Side-Chain Swaps in a Nanobody Against an Archaeal HIT Domain Protein

The target was a HIT domain-containing protein from the DPANN group.

Target sequence: MDNCRFCQIAQKKVQDYVIWEDKNFIAFLDVNPVKSGHCMLIPKRHTDYFFDLDDELYLGLFKTAKKLSEPIRKVIGAKRIGITVVGFDVPHAHLHLIPLQGSNELFDPKKFRKAKPDELRYIQEKLKDVLDSV

Starting nanobody, numbered sequentially along the chain: QVQLVESGGGLVQAGGSLRLSCAASGYTSSIVTNGWFRQAPGKEREGVAAMNFLNGFTLYADSVKGRFTISRDKGKNTVYLQMDSLKPEDTATYYCAAATPDDDGYWDIHWGQGTQVTVSS

Computed backbone of the complex, before any changes:
């Protein structure tokens, strides 16, 4: 889809903070993160509503999230990785992977601000190094 | 605020060793990760080594694995980079960098002034 931001990232038509990819999926940093290291994991195939994903992509997305979670948790120093699905802002199915120290961090409305490029590049470099072998 | 002061750079022959130090001051208890970047003339700054202070996890650039070792002295708020088997390609300005959460929990990146490492052949 030419007007879908996430399709453009999957097709490398825009520059973004990609941290990992394979044939079917790509992961990149959220530029408006809840917490540092907050990333999105998406299927490269465009599907608007998350639960319209076919079963193979749906299951594959969660299997991939499991593979990425421990390296991300370690690099960031988080206690846990939170997973959420919302889907109102971008019409392309995506999982949020959010490094957390406590449960109330997901629900603080003051946390949505644009990340600085220095922060994003610092985190991208560290995550690419650790995820290269995944 | 966190301030970082690097030391230990210099001129060394290929195959030699140097130990860089990064002493942190200020609100050092808030540091989440501390590590080293380097920049050679005409090249982009690249990561070298880093340590996460919450869990002890370390990572290294492929070009330095097995030759460089990052370590920490908690009591001195100091991170070290032991650089062994140095090569002319390691010649660069080395920068200490640390991340701290700001008031909103996002990472601010703090940089030292840099120290020159020159490896002669």
């Amino acid at each position: 889809m030419d007007n879908c931001r996430f399709c453009q990232i999957a097709q490398k038509k825009v520059q973004d903070y990609v941290i990992w990819e394979d044939k079917n999926f790509i992961a990149f940093l959220d530029v408006n993160p809840v917490k540092s290291g907050h990333c999105m994991l998406i299927p490269k195939r465009h599907t608007d509503y998350f639960f319209d994903l076919d079963d193979e992509l749906y299951l594959g997305l969660f299997k991939t999230a499991k593979k990425l979670s421990e390296p991300i948790r370690k690099v960031i120093g988080a206690k846990r990785i939170g997973i959420t699905v919302v889907g109102f802002d971008v019409p392309h199915a995506h999982l949020h992977l959010i490094p957390l120290q406590g449960s109330n961090e997901l629900f603080d409305p003051k946390k949505f601000r644009k990340a600085k490029p220095d922060e994003l590049r610092y985190i991208q470099e560290k995550l690419k190094d650790v995820l290269d072998s995944v | 605020q966190v301030q970082l002061v690097e030391s230990g750079g210099g001129l060394v022959q290929a195959g030699g060793s140097l130990r860089l130090s990064c002493a942190a001051s200020g609100y050092t208890s808030s540091i989440v990760t501390n590590g080293w970047f380097r920049q050679a003339p005409g090249k982009e700054r690249e990561g070298v080594a880093a340590m996460n202070f919450l869990n002890g996890f370390t990572l290294y650039a492929d070009s330095v694995k097995g030759r460089f070792t990052i370590s920490r002295d908690k009591g001195k708020n100091t991170v070290y980079l032991q650089m062994d088997s140095l090569k002319p390609e390691d010649t660069a300005t080395y920068y200490c960098a640390a991340a701290t959460p700001d008031d909103d929990g996002y990472w601010d990146i703090h940089w030292g002034q840099g120290t020159q490492v020159t490896v002669s052949s």

All structures and changes in binding were predicted by computation, and none was confirmed by measurement.

Round 1. Two swaps were made: N to D at position 34 in CDR1, and D to L at position 104 in CDR3. N34 had no lasting target contact, while D104 formed a salt bridge with target R113 and a backbone hydrogen bond to target K111. Together the swaps were predicted to make the nanobody bind better, and the variant became the parent sequence. D34 remained out of steady contact. L104 kept the backbone bond and lay against R113, and binder L59 gained contacts with target D129 and V130. Leucine may have suited the nonpolar stem of the arginine, but neither swap could be credited separately.

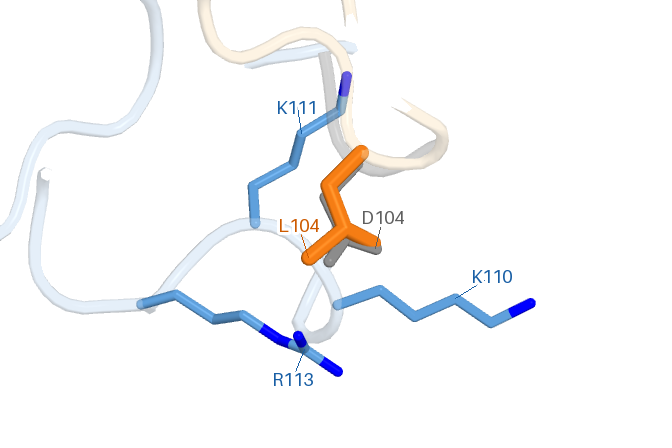
D to L at position 104 beside target K110, K111 and R113, with the old side chain gray, the new one orange and target residues blue. The close-ups each come from a single predicted structure, whose polar contacts are dashed; the text follows the consensus of the predictions, so the two can differ.

Round 2. The swaps were N to Q at position 52 in CDR2 and W to L at position 107 in CDR3. N52 hydrogen-bonded to the target backbone at V75 and I76. W107 rested against target S36, I76, Y122 and I123. In this variant the predicted interaction was greatly weakened, and the parent sequence was retained. No reliable binding position emerged. The longer glutamine may have overshot its partners, or leucine may have underfilled the tryptophan's site.

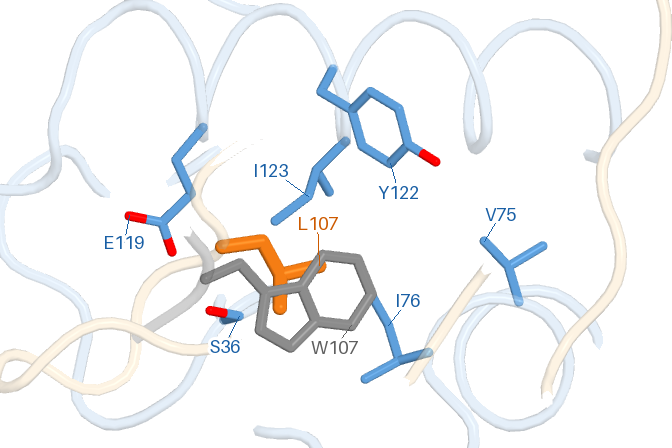
W to L at position 107, overlaid on the parent's pose, with target S36, I76, Y122 and I123.

Round 3. The swaps were N to W at position 52, which bonded to the target backbone, and I to N at position 109 in CDR3, which lay along target D118, E119 and Y122. The variant was predicted to bind far less strongly than the parent sequence and was dropped. Its placement on the target was uncertain. Either bulk at a small polar site or the loss of a nonpolar contact could have been responsible.

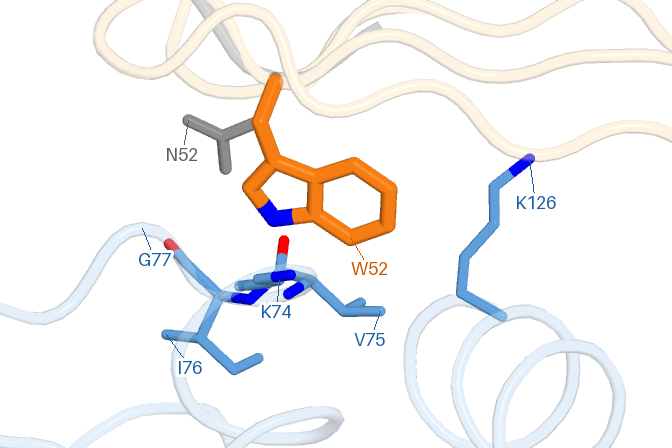
N to W at position 52, overlaid on the parent's pose, with target K74, V75, I76 and G77.

Round 4. The swaps were L to R at position 54 in CDR2 and D to Y at position 108 in CDR3. L54 touched target G77, and D108 paired with target K116. The swaps worsened predicted binding and were not kept. R54 still touched G77, but Y108 found no steady partner. The lost salt bridge was a plausible cause, although the arginine may also have contributed.

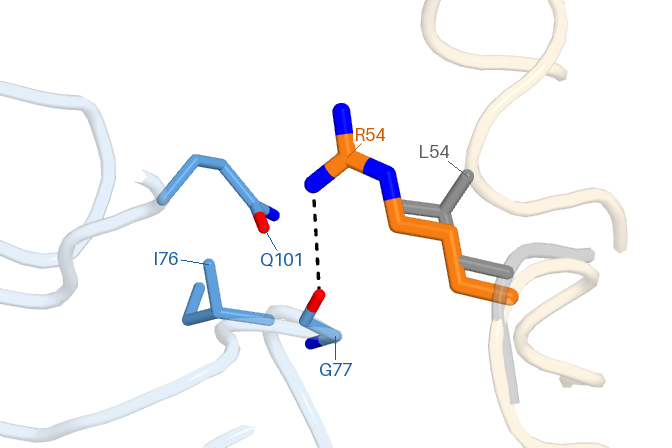
L to R at position 54, with target I76, G77 and Q101.

Round 5. The swap was T to D at position 33 in CDR1, where threonine sat against Y122 on a target helix. The modelled interaction was greatly strengthened, and this variant became the parent sequence. D33 kept that contact, added a hydrogen bond to Y122 and formed a salt bridge with target K126. The backbones of binder G35 and G47 gained bonds to target Y122 and E125, respectively, while binder Y106 lost one to target K111. The short acidic side chain probably helped by engaging two residues one helical turn apart.

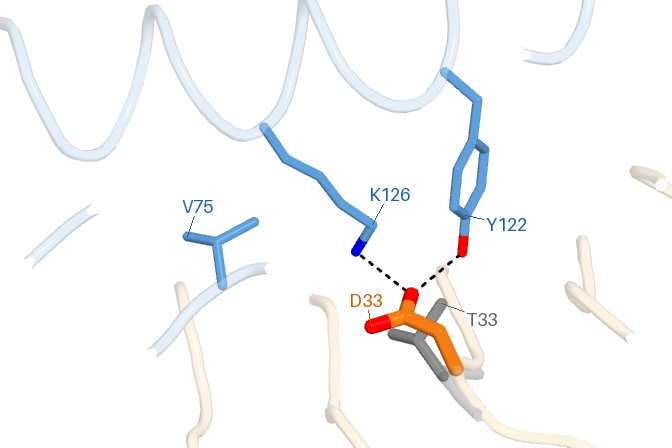
T to D at position 33, with target V75, Y122 and K126.

Round 6. The swap was D to S at position 102 in CDR3, where aspartate paired with target R113. The variant appeared in the model to bind less strongly than the parent sequence and was set aside. S102 made no steady contact, and binder L104 also lost touch with R113. The charge pair may have held the arginine where its neighbors could pack against it.

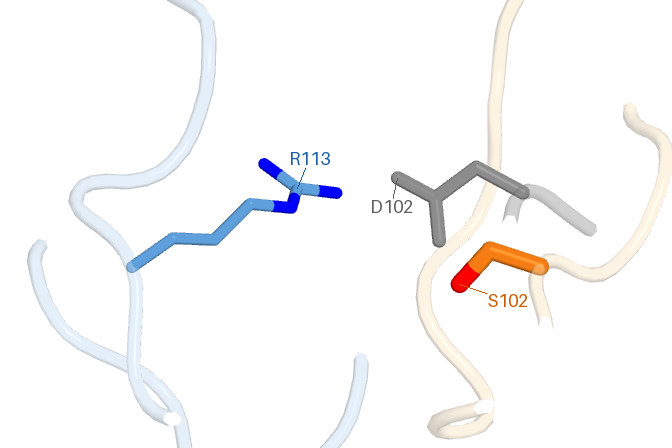
D to S at position 102, with target R113.

Round 7. The swap was F to L at position 57 in CDR2, whose ring lay against target K74, V75 and V130. It made predicted binding much worse and was discarded. L57 reached K74 and V75 but not V130. Binder L59 lost target D129, although binder Y106 regained its bond to target K111. Leucine was apparently too small to span the two helices.

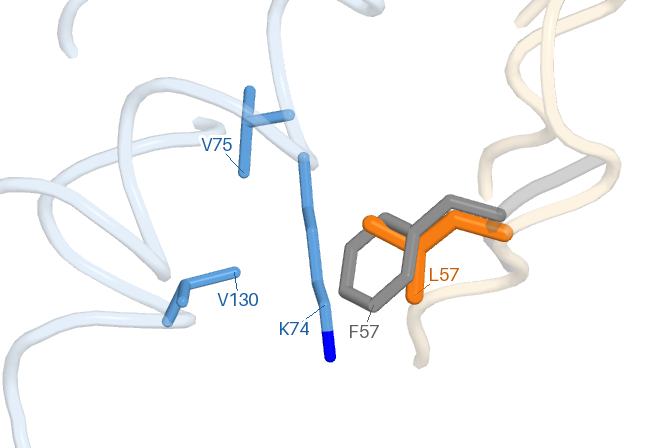
F to L at position 57, with target K74, V75 and V130.

Round 8. Two CDR3 swaps were made: L to Y at position 104 and Y to D at position 106. L104 rested on target R113. Y106 covered target P33, V34, K35 and R113 and hydrogen-bonded to the P33 backbone. The computed interaction was greatly weakened, so the parent sequence stood. Y104 still touched R113. D106 formed a salt bridge with R113 but lost the ring's contacts and sat near the like charge of target E119. Those costs probably outweighed the new bridge, although the swaps were not tested apart.

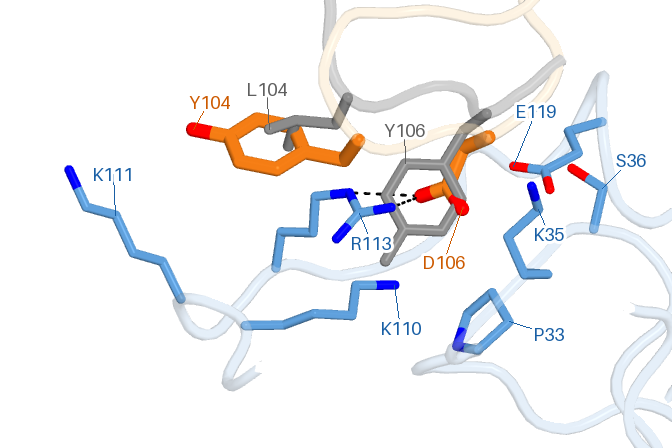
Y to D at position 106 and L to Y at position 104, with target P33, K35, R113 and E119.

Round 9. The swaps were F to L at position 57, which spanned target K74, V75 and V130, and Y to F at position 106, which bonded to target P33. The variant was predicted to bind far less strongly than the parent sequence and was not kept. L57 again missed V130, F106 lost the hydrogen bond, and binder G35 and L59 lost contacts with target Y122 and D129, respectively. Given round 7, the leucine alone could have explained a large loss.

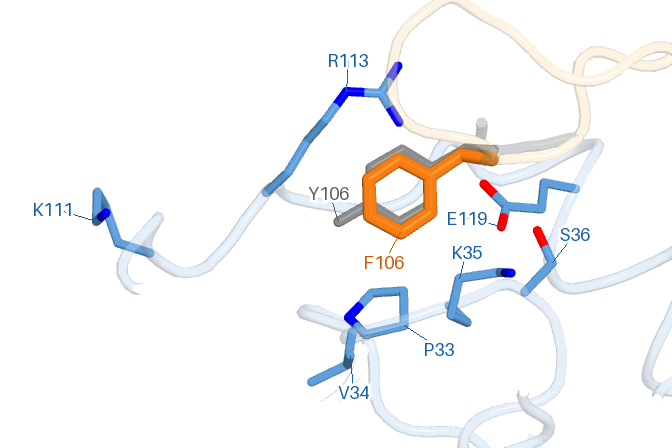
Y to F at position 106, with target P33, V34, K35 and R113.

Round 10. The only swap was Y to F at position 106, removing the hydroxyl from the ring that covered the target's P33 loop. It made the nanobody bind worse in the prediction and was dropped. F106 kept the packing but not the bond to the P33 backbone, and binder L59 lost target K126 and V130. The hydroxyl therefore seemed to matter in its own right.

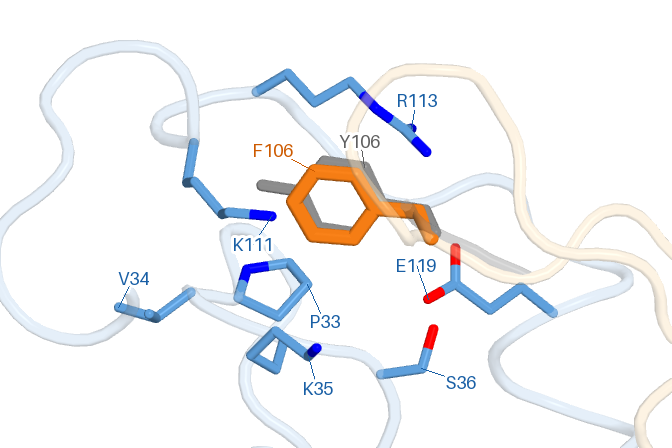
Y to F at position 106, with target P33, V34, K35 and R113.

Round 11. The swap was D to Y at position 34, where aspartate only grazed target Y122 and K126. The predicted interaction was weakened, and the parent sequence was retained. Y34 likewise only brushed them. Binder A50 gained contact with K126, while binder L59 lost target D129 and V130. The direct contacts did not explain the result.

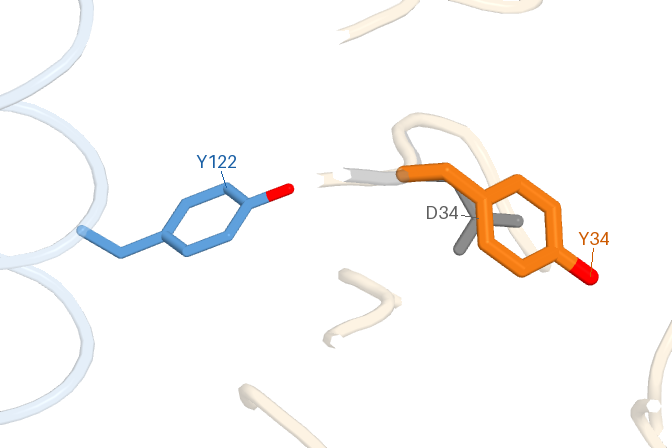
D to Y at position 34, with target Y122.

Round 12. The swap was N to D at position 55 in CDR2, where asparagine hydrogen-bonded to the backbone of target K74. The variant was expected to bind far less strongly than the parent sequence and was discarded. D55 traded that bond for a salt bridge with target R73, and binder G35 lost its bond to target Y122. Aspartate cannot donate a hydrogen bond to a backbone carbonyl, and the new charge pair was apparently a poor substitute.

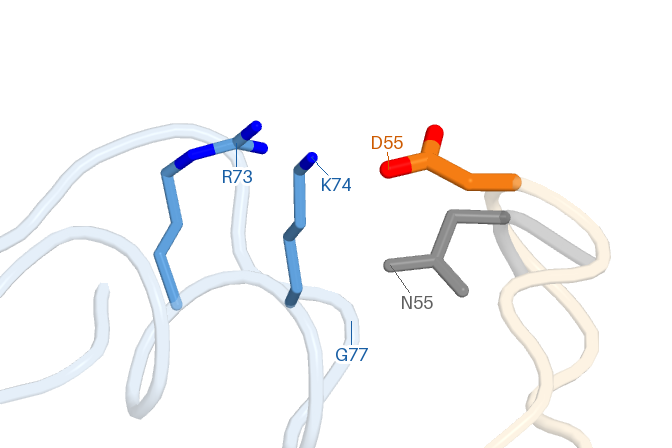
N to D at position 55, with target R73, K74 and G77.

Round 13. The swaps were Y to K at position 106, which covered target P33 to K35 and R113, and I to Q at position 109, which touched target D118, E119 and Y122. They made computed binding much worse and were not carried forward. The complex could not be modelled with confidence. Both swaps removed nonpolar surface, and lysine may also have been repelled by target K35 and R113.

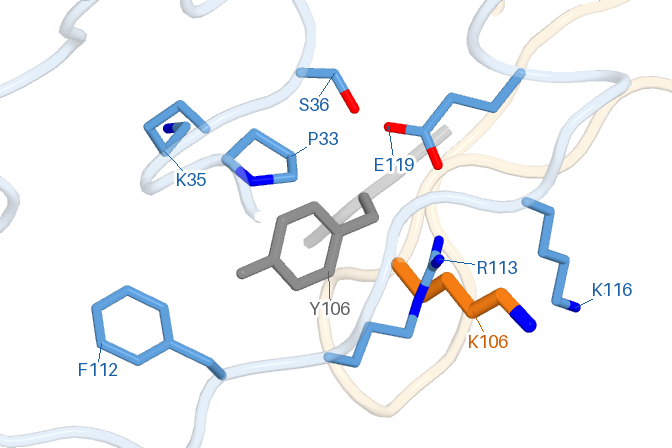
Y to K at position 106, overlaid on the parent's pose, with target P33, K35, R113 and E119.

Round 14. The swap was W to F at position 107, which packed against target S36, I76, Y122 and I123. The modelled interaction was weakened, and the parent sequence stood. F107 kept the backbone bond to S36 and most of the packing but no longer reached Y122. Binder G35 also lost its bond to Y122, while binder A50 gained target K126. The site seemed to favor the larger ring system.

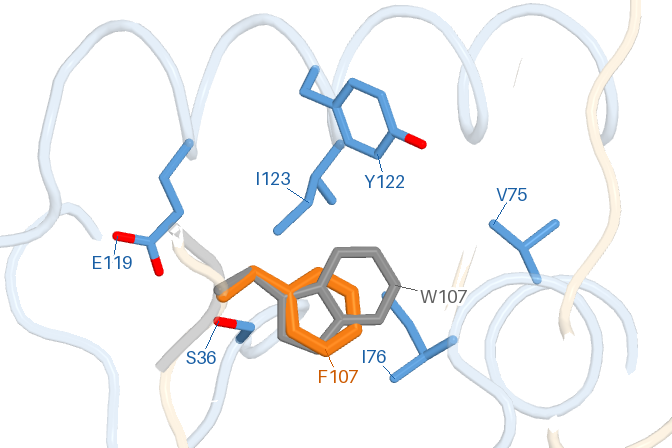
W to F at position 107, with target S36, I76, Y122 and I123.

Round 15. The swap was D to H at position 33, which engaged target Y122 and K126. The variant was predicted to bind far less strongly than the parent sequence and was set aside. H33 still touched and hydrogen-bonded to Y122 but made no salt bridge. Binder F37 and A50 replaced L59 against K126, and binder G35 lost its bond to Y122. With round 5, this pointed to negative charge as the key property at position 33.

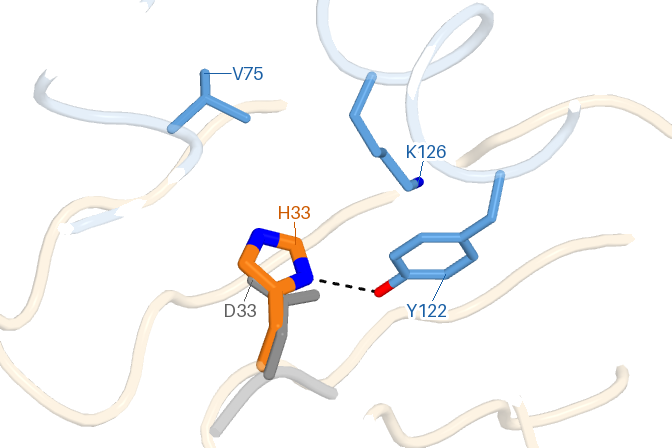
D to H at position 33, with target V75, Y122 and K126.

Round 16. The swaps were D to T at position 33 and D to P at position 102, where the aspartates paired with target K126 and R113, respectively. They made predicted binding much worse and were dropped. No dependable arrangement of the complex was found. Both replacements were uncharged, and proline may also have distorted CDR3.

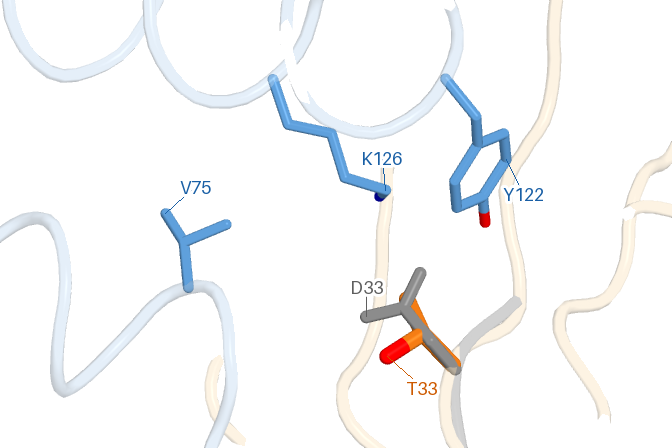
D to T at position 33, overlaid on the parent's pose, with target V75, Y122 and K126.

The best design was the parent sequence established in round 5. It carried T to D at position 33, N to D at position 34 and D to L at position 104. Its interface was modelled confidently, and it was predicted to bind far better than the starting nanobody.

Final sequence: QVQLVESGGGLVQAGGSLRLSCAASGYTSSIVDDGWFRQAPGKEREGVAAMNFLNGFTLYADSVKGRFTISRDKGKNTVYLQMDSLKPEDTATYYCAAATPDDLGYWDIHWGQGTQVTVSS

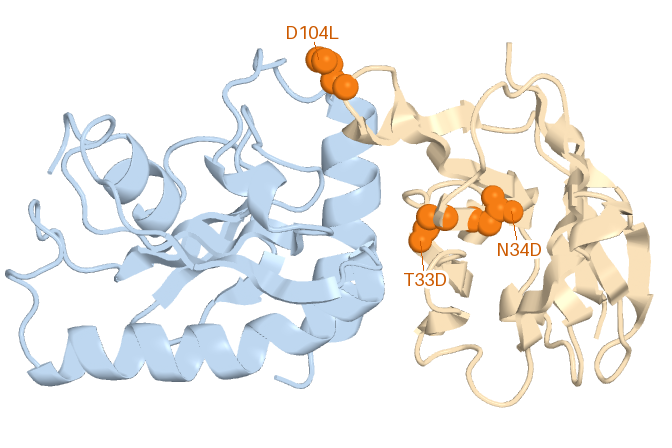
The final complex, with the target pale blue, the binder pale orange and the side chains that differ from the start as orange spheres.

Against this target, the predictions favored acidic side chains at binder position 33, facing target Y122 and K126, and at 102, facing target R113. They also favored full-sized aromatics: binder F57 reaching target V130, Y106 bonding to the target's P33 loop, and W107 between target I76 and Y122. Binder N55 was preferred for its backbone bond, and D34 over tyrosine for unclear reasons. Support for binder N52, L54, L104, D108 and I109 came only from paired swaps and was less certain. The changes to avoid were shrinking the aromatics, neutralizing the paired aspartates, and giving up a bond to the target backbone for a new salt bridge.